# Edits to an antibody Fv against a DUF721 domain-containing protein

A helical phenylalanine, flanked by polar and nonpolar neighbours, marked the site on the target, a DUF721 domain-containing protein from Acidobacteriota.

Target sequence: MASALRRARAGEGPVLAWPLACGSTVAERTRAVDFAQGVLRVEVPDVGWRKELQSFAPQYLAVINRYVGESVKRIEFILAGQQLADRADKNGRSTRV

Starting Fv: VH: DVQLQESGPGLVKPSQSLSLTCSVTGYSVSKIYVWNWIRQFPGNKLEWMGYIFSSGFIDYNPSLKNRVSITRDTSKNQFFLKLNSVTAEDTARYYCTRREYGKAYWGQGTLVTVSA VL: DIVMTQSQKFMSTSVGDRVSITCKASQNVEKYLAWYQQKPGQSPKLLIYSASDRYTGVPDRFTGSGSGTDFTLTINNMKSEDLADYFCQQWYGIPYTFGAGTKLELK

Computed backbone of the complex, before any changes:
């Protein structure tokens, strides 16, 4: 995993670093979906998860930046479906299953 | 709930190391937390020394340079502070703490005096 | 380091008063700001986390407000048991830092 992070394309490193930073328990319920302009976006299942993870965002940020340099400025935790709506504006439509 | 208890020598000589143990009892369902060491100097100034994050990552206060180390033994529910090359300026009450979302647990603190 | 400034070291007050304790961060800490109460011989106790969220069991006369750099702890209807030291603390950035404290005392 560390070697893959060092070889990742620009912009992919923070997304790949998220599971390492948050640990397996959190990684099973979340998904890093996007990194742009210093903001890592992470999809979370509900408001309770968002509040809890937001409280620890500084710690997660410190860990991620250890892997990818100081490229991540902020982590944005979004409810499931919110990122899909934003990406639909860019890509036309989203699909859901 | 979680209970924390600090233990270790109350008196340490200059240039030696201080070593403290935080013993943890009780239970919390929270899976995301930090274990901190925080000290309070005479005059009440509080200083964060470092933490172990629940993911296993550790960060230190840069002002302590390479003098501080924090470790844990999960089988004994303990975590430890070592501070090397102490001086009288390290005299303080040392607390171990656990922070979870919306909760903070503090031990009672243990006074460490650095004196010849 | 992010410097947390509590400009009033001491505040004189009376029972029943509304008291506001300020804390200013040297840079944006968003809402990663906690308020602690400490009475003599005791460990600090959490009052407010995330700038405005009251810890369980804390009376609703304690209110936290602010974000970014300017934060306020307000005690409405001050009571004698509220005489204590009050510290702000940020966890936005390493090292996590505390204000120097504000001591409430009776007039």
């Amino acid at each position: 995993m560390a070697s893959a992070l060092r070889r990742a394309r620009a912009g992919e490193g923070p997304v790949l670093a998220w599971p390492l930073a948050c640990g397996s328990t959190v990684a099973e319920r979340t998904r890093a979906v996007d990194f742009a302009q210093g903001v890592l976006r992470v999809e979370v299942p509900d408001v309770g998860w968002r509040k809890e993870l937001q409280s620890f965002a500084p710690q997660y940020l410190a860990v991620i930046n250890r892997y990818v340099g100081e490229s991540v400025k902020r982590i944005e935790f979004i409810l499931a479906g919110q990122q899909l709506a934003d990406r639909a504006d860019k890509n036309g439509r989203s699909t859901r299953v | 709930d979680v209970q924390l208890q600090e233990s270790g020598p109350g008196l340490v000589k200059p240039s030696q190391s201080l070593s403290l143990t935080c013993s943890v009892t009780g239970y919390s369902v929270s899976k995301i937390y930090v274990w901190n060491w925080i000290r309070q100097f005479p005059g009440n100034k509080l200083e964060w020394m470092g933490y172990i994050f629940s993911s296993g990552f550790i960060d230190y206060n840069p002002s302590l340079k390479n003098r501080v180390s924090i470790t844990r033994d999960t089988s004994k529910n303990q975590f430890f502070l070592k501070l090397n090359s102490v001086t009288a300026e390290d005299t303080a009450r040392y607390y171990c703490t656990r922070r979870e979302y919306g909760k903070a647990y503090w031990g009672q603190g243990t006074l460490v005096t650095v004196s010849a | 380091d992010i410097v947390m400034t509590q400009s009033q070291k001491f505040m004189s007050t009376s029972v029943g008063d509304r008291v506001s304790i300020t804390c200013k961060a040297s840079q944006n800490v968003e809402k990663y700001l906690a308020w602690y109460q400490q009475k003599p011989g005791q460990s600090p106790k959490l009052l407010i986390y995330s700038a405005s969220d009251r810890y369980t069991g804390v009376p609703d006369r304690f209110t936290g407000s602010g974000s970014g750099t300017d934060f306020t702890l307000t005690i409405n209807n001050m009571k004698s048991e509220d005489l204590a030291d009050y510290f702000c603390q940020q966890w936005y950035g390493i090292p996590y830092t505390f204000g120097a404290g504000t001591k409430l005392e009776l007039k």

That phenylalanine was Phe56. Target residues carry no prefix here, while H: and L: mark the antibody's heavy and light chains, each numbered sequentially. All structures were computed, and outcomes reflect predictions about the interface rather than measured affinities. Each variant was built on and compared with the parent sequence, meaning the best design up to that point.

(1) H:Y101E replaced a CDR-H3 tyrosine that lay against Lys51, Glu52 and Ser55. The edit was predicted to weaken binding greatly and was dropped. The Fv could no longer be placed reliably on the target, possibly because the new carboxylate was repelled by Glu52.

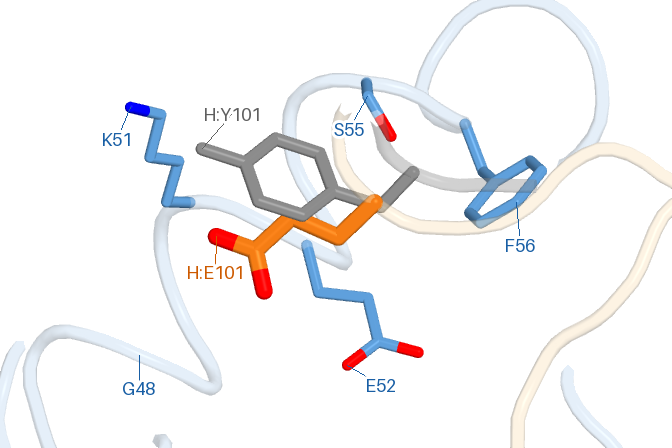
H:Y101E is shown with Lys51, Glu52 and Ser55, with the old side chain in gray, the new one in orange and target residues in blue. Each close-up shows one of several predicted models, with close polar atoms joined by dashes; the text follows the consensus of the predictions, so the two can differ.

(2) L:K31E reversed the charge of a CDR-L1 lysine that had no consistent contact with the target. The result was a predicted gain, and the variant became the parent sequence. L:Glu31 only grazed Gln54, so direct contacts did not explain the gain, although longer-range electrostatics may have contributed.

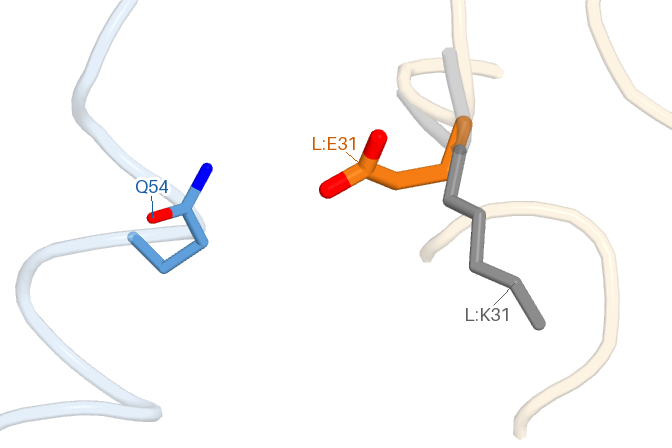
L:K31E is shown with Gln54.

(3) L:Y32L replaced a CDR-L1 tyrosine that hydrogen-bonded to both the backbone and side chain of Gln54 and rested on Ser55 and Pro58. A large predicted loss followed, and the tyrosine was kept. No dependable binding arrangement emerged, probably because leucine offered neither the hydroxyl nor the flat ring.

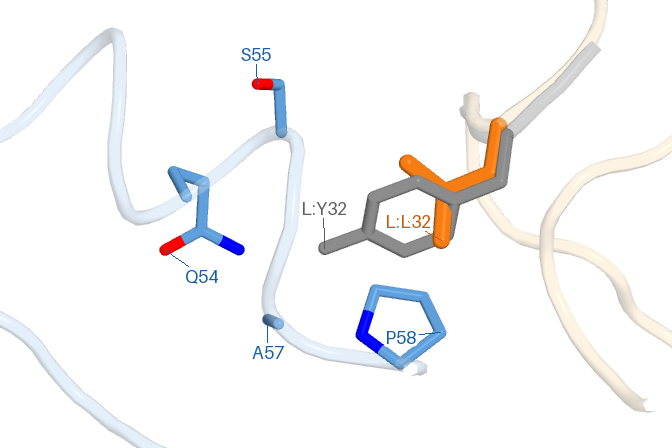
L:Y32L is shown with Gln54, Ser55 and Pro58.

(4) H:F57Y added a hydroxyl to a CDR-H2 phenylalanine in contact with Val63. The predicted effect was strongly negative, and the parent sequence stood. H:Tyr57 still met Val63, while H:Arg99 gained a hydrogen bond to the Ser55 backbone and L:Trp91 gained contact with Pro58. These contacts did not account for the loss; one possibility was the cost of placing a hydroxyl in nonpolar surroundings.

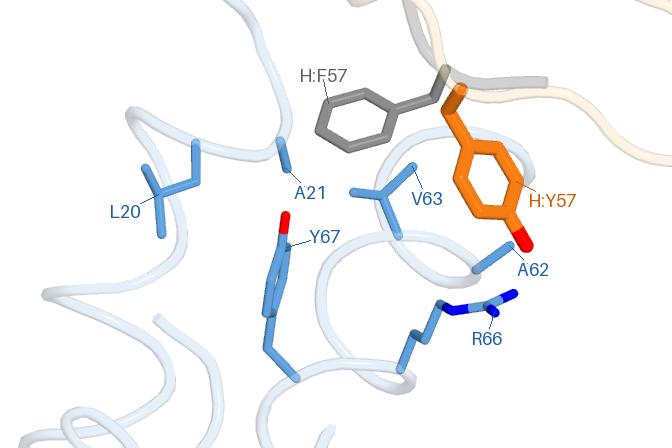
H:F57Y is shown with Ala62, Val63, Arg66 and Tyr67.

(5) L:Y32T put threonine in place of the tyrosine that engaged Gln54, Ser55 and Pro58. This edit was predicted to weaken binding sharply and was not kept. The modelled placement of the Fv was uncertain. Threonine retained a hydroxyl, but was probably too short to reach Gln54 or cover Pro58.

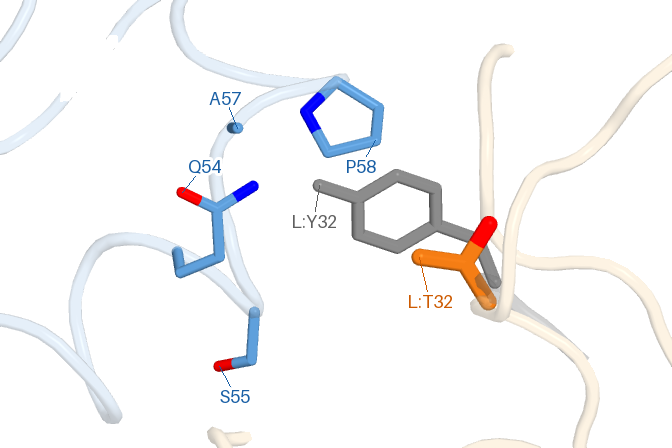
L:Y32T is shown with Gln54, Ser55 and Pro58.

(6) L:W91Y replaced a CDR-L3 tryptophan that hydrogen-bonded to the Ser55 backbone. The variant gave a predicted loss and was set aside. L:Tyr91 made only glancing contact with Ser55 and Pro58, suggesting that its hydroxyl could not stand in for the indole NH as a donor.

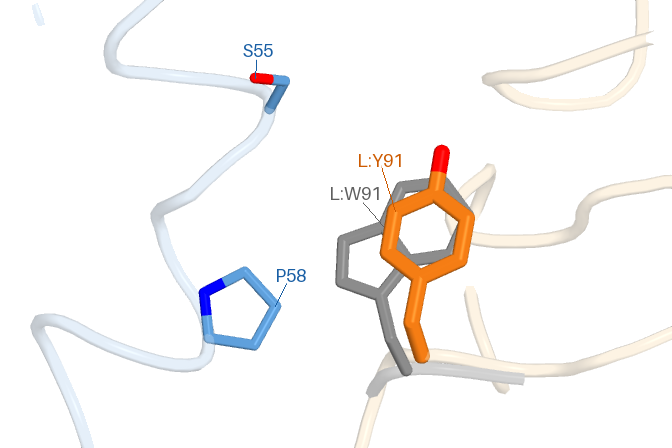
L:W91Y is shown with Ser55 and Pro58.

(7) H:I32Y exchanged a CDR-H1 isoleucine, seated among Val26, Glu52, Leu53 and Phe56, for tyrosine. The predicted effect was strongly negative, so the edit was dropped. No reliable complex was obtained, and the ring was probably too bulky for this largely nonpolar patch.

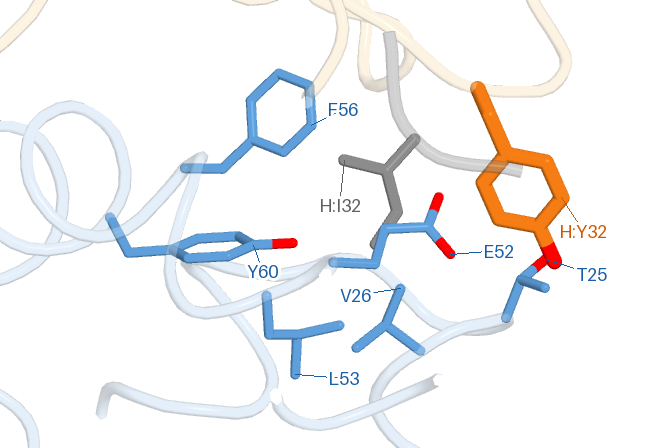
H:I32Y is shown with Val26, Glu52, Leu53 and Phe56.

(8) H:I32L substituted leucine for the same isoleucine, which touched Val26, Glu52, Leu53 and Phe56. It brought a large predicted loss, leaving the parent sequence in place. The Fv again lacked a well-defined position. Because the two residues are isomers, the likely cause was shape: leucine branches one carbon farther from the backbone.

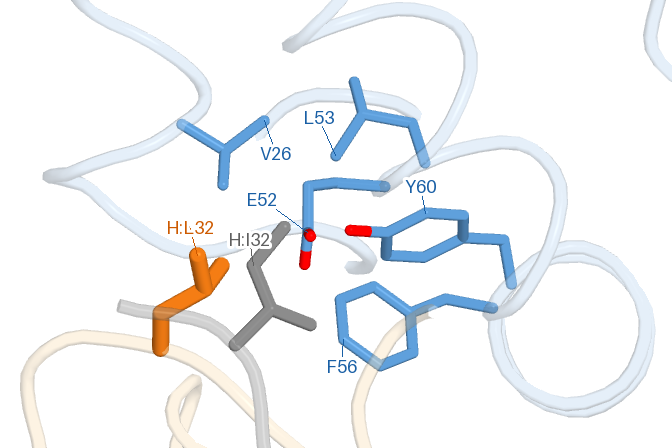
H:I32L is shown with Val26, Glu52, Leu53 and Phe56.

(9) L:Y32W introduced tryptophan where tyrosine bonded to Gln54 and lay over Ser55 and Pro58. The edit was predicted to weaken binding greatly and was discarded. L:Trp32 contacted Gln54, Ser55, Ala57 and Pro58 but formed no hydrogen bonds to them. The Fv also shifted, and L:Trp91 lost its bond to the Ser55 backbone. A larger aromatic surface apparently could not replace tyrosine's precisely placed hydroxyl.

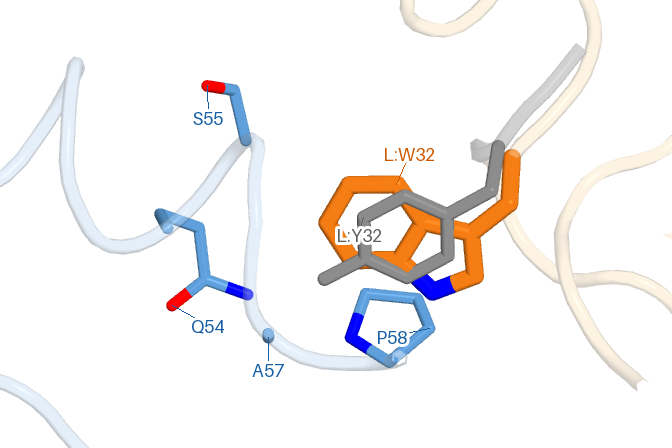
L:Y32W is shown with Gln54, Ser55, Ala57 and Pro58.

(10) H:Y101K placed lysine where tyrosine met Lys51, Glu52 and Ser55. Predicted binding was essentially unchanged, and the parent sequence was retained. H:Lys101 touched only Glu52, but H:Phe53 reached Val63, and new hydrogen bonds joined H:Arg99 to the Ser55 backbone and L:Glu31 to Gln54. These may have offset the lost packing. The contrast with glutamate suggested that charge near Glu52 mattered more than the ring.

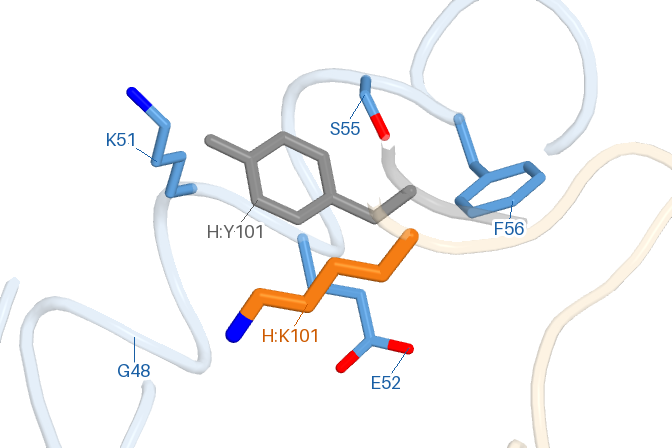
H:Y101K is shown with Lys51, Glu52 and Ser55.

(11) H:I32V removed one carbon from the isoleucine lying against Val26, Glu52, Leu53 and Phe56. The edit was predicted to strengthen binding and joined L:K31E in the parent sequence. H:Val32 contacted Glu52, Phe56 and Tyr60. Its backbone and that of H:Lys31 hydrogen-bonded to Glu52, and H:Ser55 gained contact with Cys22. Valine may have let the loop settle more closely while preserving the branch at the beta carbon.

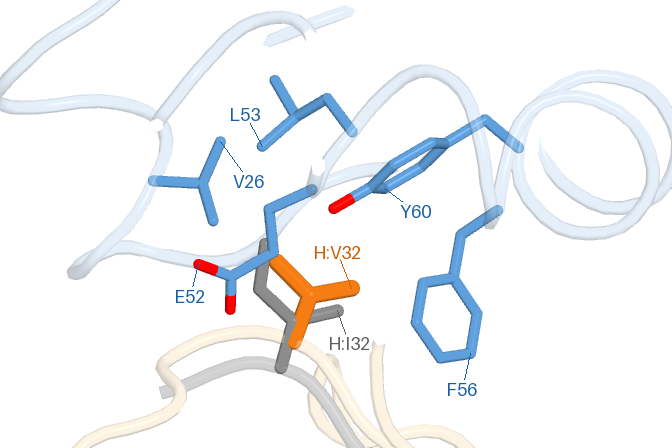
H:I32V is shown with Val26, Glu52, Leu53, Phe56 and Tyr60.

(12) H:K31L replaced a CDR-H1 lysine that leaned on Trp49 and bonded to Glu52 through its own backbone. The predicted effect was about neutral, and lysine was kept. H:Leu31 lay against Thr25 and Trp49 without the bond to Glu52, so added nonpolar contact perhaps balanced the lost polar one.

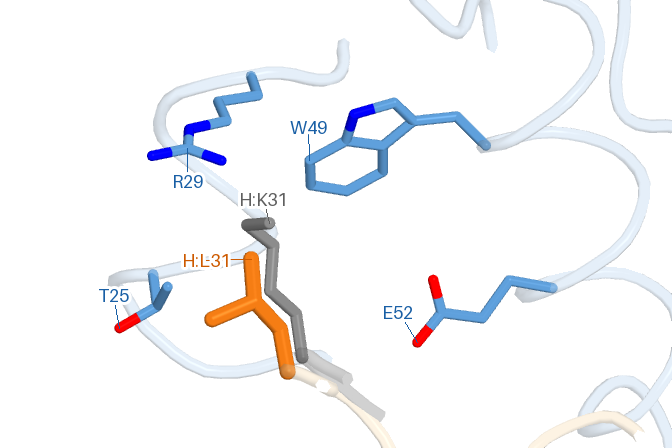
H:K31L is shown with Thr25, Trp49 and Glu52.

(13) H:Y51H changed a CDR-H2 tyrosine that pressed against Gln59. A large predicted loss ruled the variant out. H:His51 scarcely reached Gln59, and the Fv moved. H:Tyr33 gained a hydrogen bond to the Ala21 backbone and contacts with Cys22 and Phe56, but H:Lys31 left Trp49 and the CDR-H1 backbone bonds to Glu52 disappeared. The larger ring of H:Tyr51 had probably helped to orient the Fv.

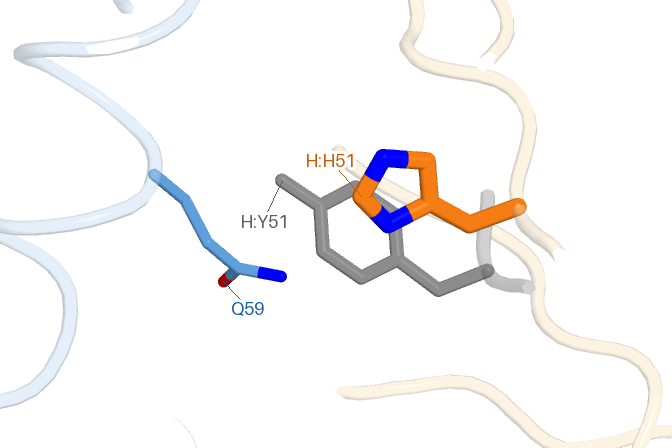
H:Y51H is shown with Gln59.

(14) H:V32S put serine in place of the valine that touched Glu52, Phe56 and Tyr60 and whose backbone bonded to Glu52. The edit was predicted to weaken binding severely, and valine remained. No trustworthy arrangement of the complex was found. Serine was probably too small and polar to pack against the two aromatic rings.

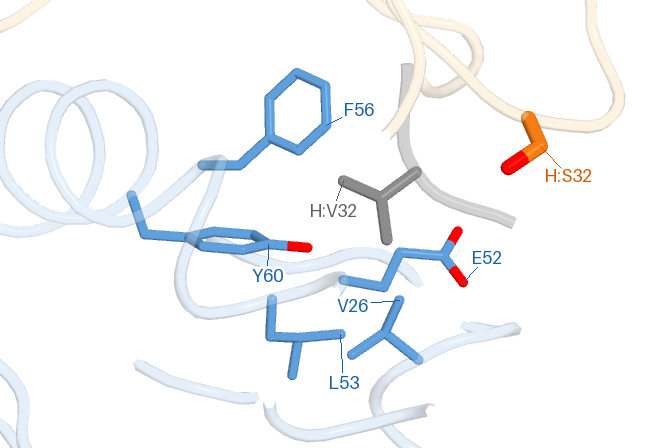
H:V32S is shown with Glu52, Phe56 and Tyr60.

(15) H:S55V replaced a CDR-H2 serine that hydrogen-bonded to the Ala21 backbone and touched Cys22. The predicted effect was positive, and the edit was carried forward. H:Val55 kept the Cys22 contact without the hydrogen bond. H:Phe57 gained contact with Ala62 and H:Arg99 bonded to Gln59, while H:Lys31 and H:Val32 lost their backbone bonds to Glu52. A nonpolar side chain may have suited Cys22 better, though the adjustments elsewhere could also have contributed.

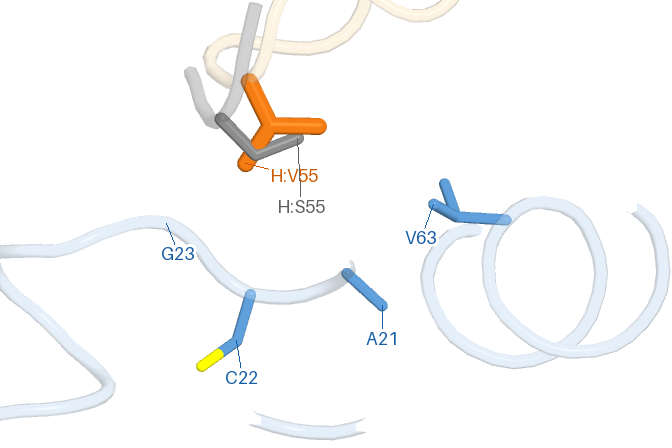
H:S55V is shown with Ala21 and Cys22.

The best design combined L:K31E, H:I32V and H:S55V. It was predicted to bind far better than the starting Fv, and its interface was modelled with confidence.

Final Fv: VH: DVQLQESGPGLVKPSQSLSLTCSVTGYSVSKVYVWNWIRQFPGNKLEWMGYIFSVGFIDYNPSLKNRVSITRDTSKNQFFLKLNSVTAEDTARYYCTRREYGKAYWGQGTLVTVSA VL: DIVMTQSQKFMSTSVGDRVSITCKASQNVEEYLAWYQQKPGQSPKLLIYSASDRYTGVPDRFTGSGSGTDFTLTINNMKSEDLADYFCQQWYGIPYTFGAGTKLELK

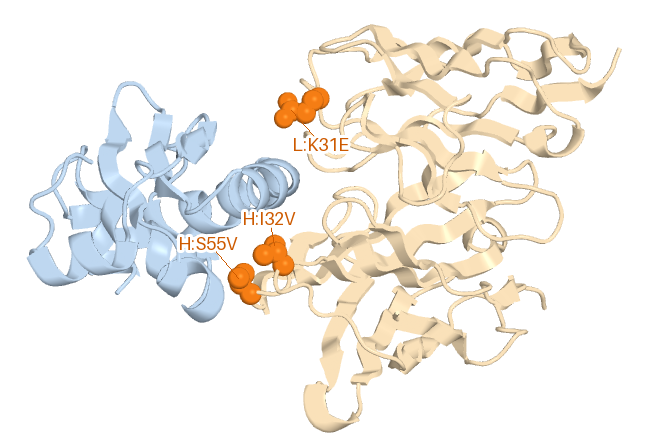
The final complex is shown with the target in pale blue, the Fv in pale orange and the side chains that differ from the start as orange spheres.

Overall, the predictions favored nonpolar packing around Phe56, Tyr60 and Val63, supplied by H:Val32, H:Val34, H:Phe53 and H:Phe57. Beside this lay hydrogen bonds from L:Tyr32 to Gln54, from L:Trp91 to the Ser55 backbone, and from the unedited H:Arg99 and L:Tyr96 to Gln59. The preferred side chains were a small, beta-branched nonpolar one at H:32, valine at H:55, tyrosine at L:32 and H:51, tryptophan at L:91 and glutamate rather than lysine at L:31. Lysine at H:101 and leucine at H:31 were tolerated. The predictions disfavored a negative charge at H:101 beside Glu52, a hydroxyl on H:Phe57, a bulky, polar or differently branched residue at H:32, and every tested replacement of L:Tyr32, L:Trp91 and H:Tyr51.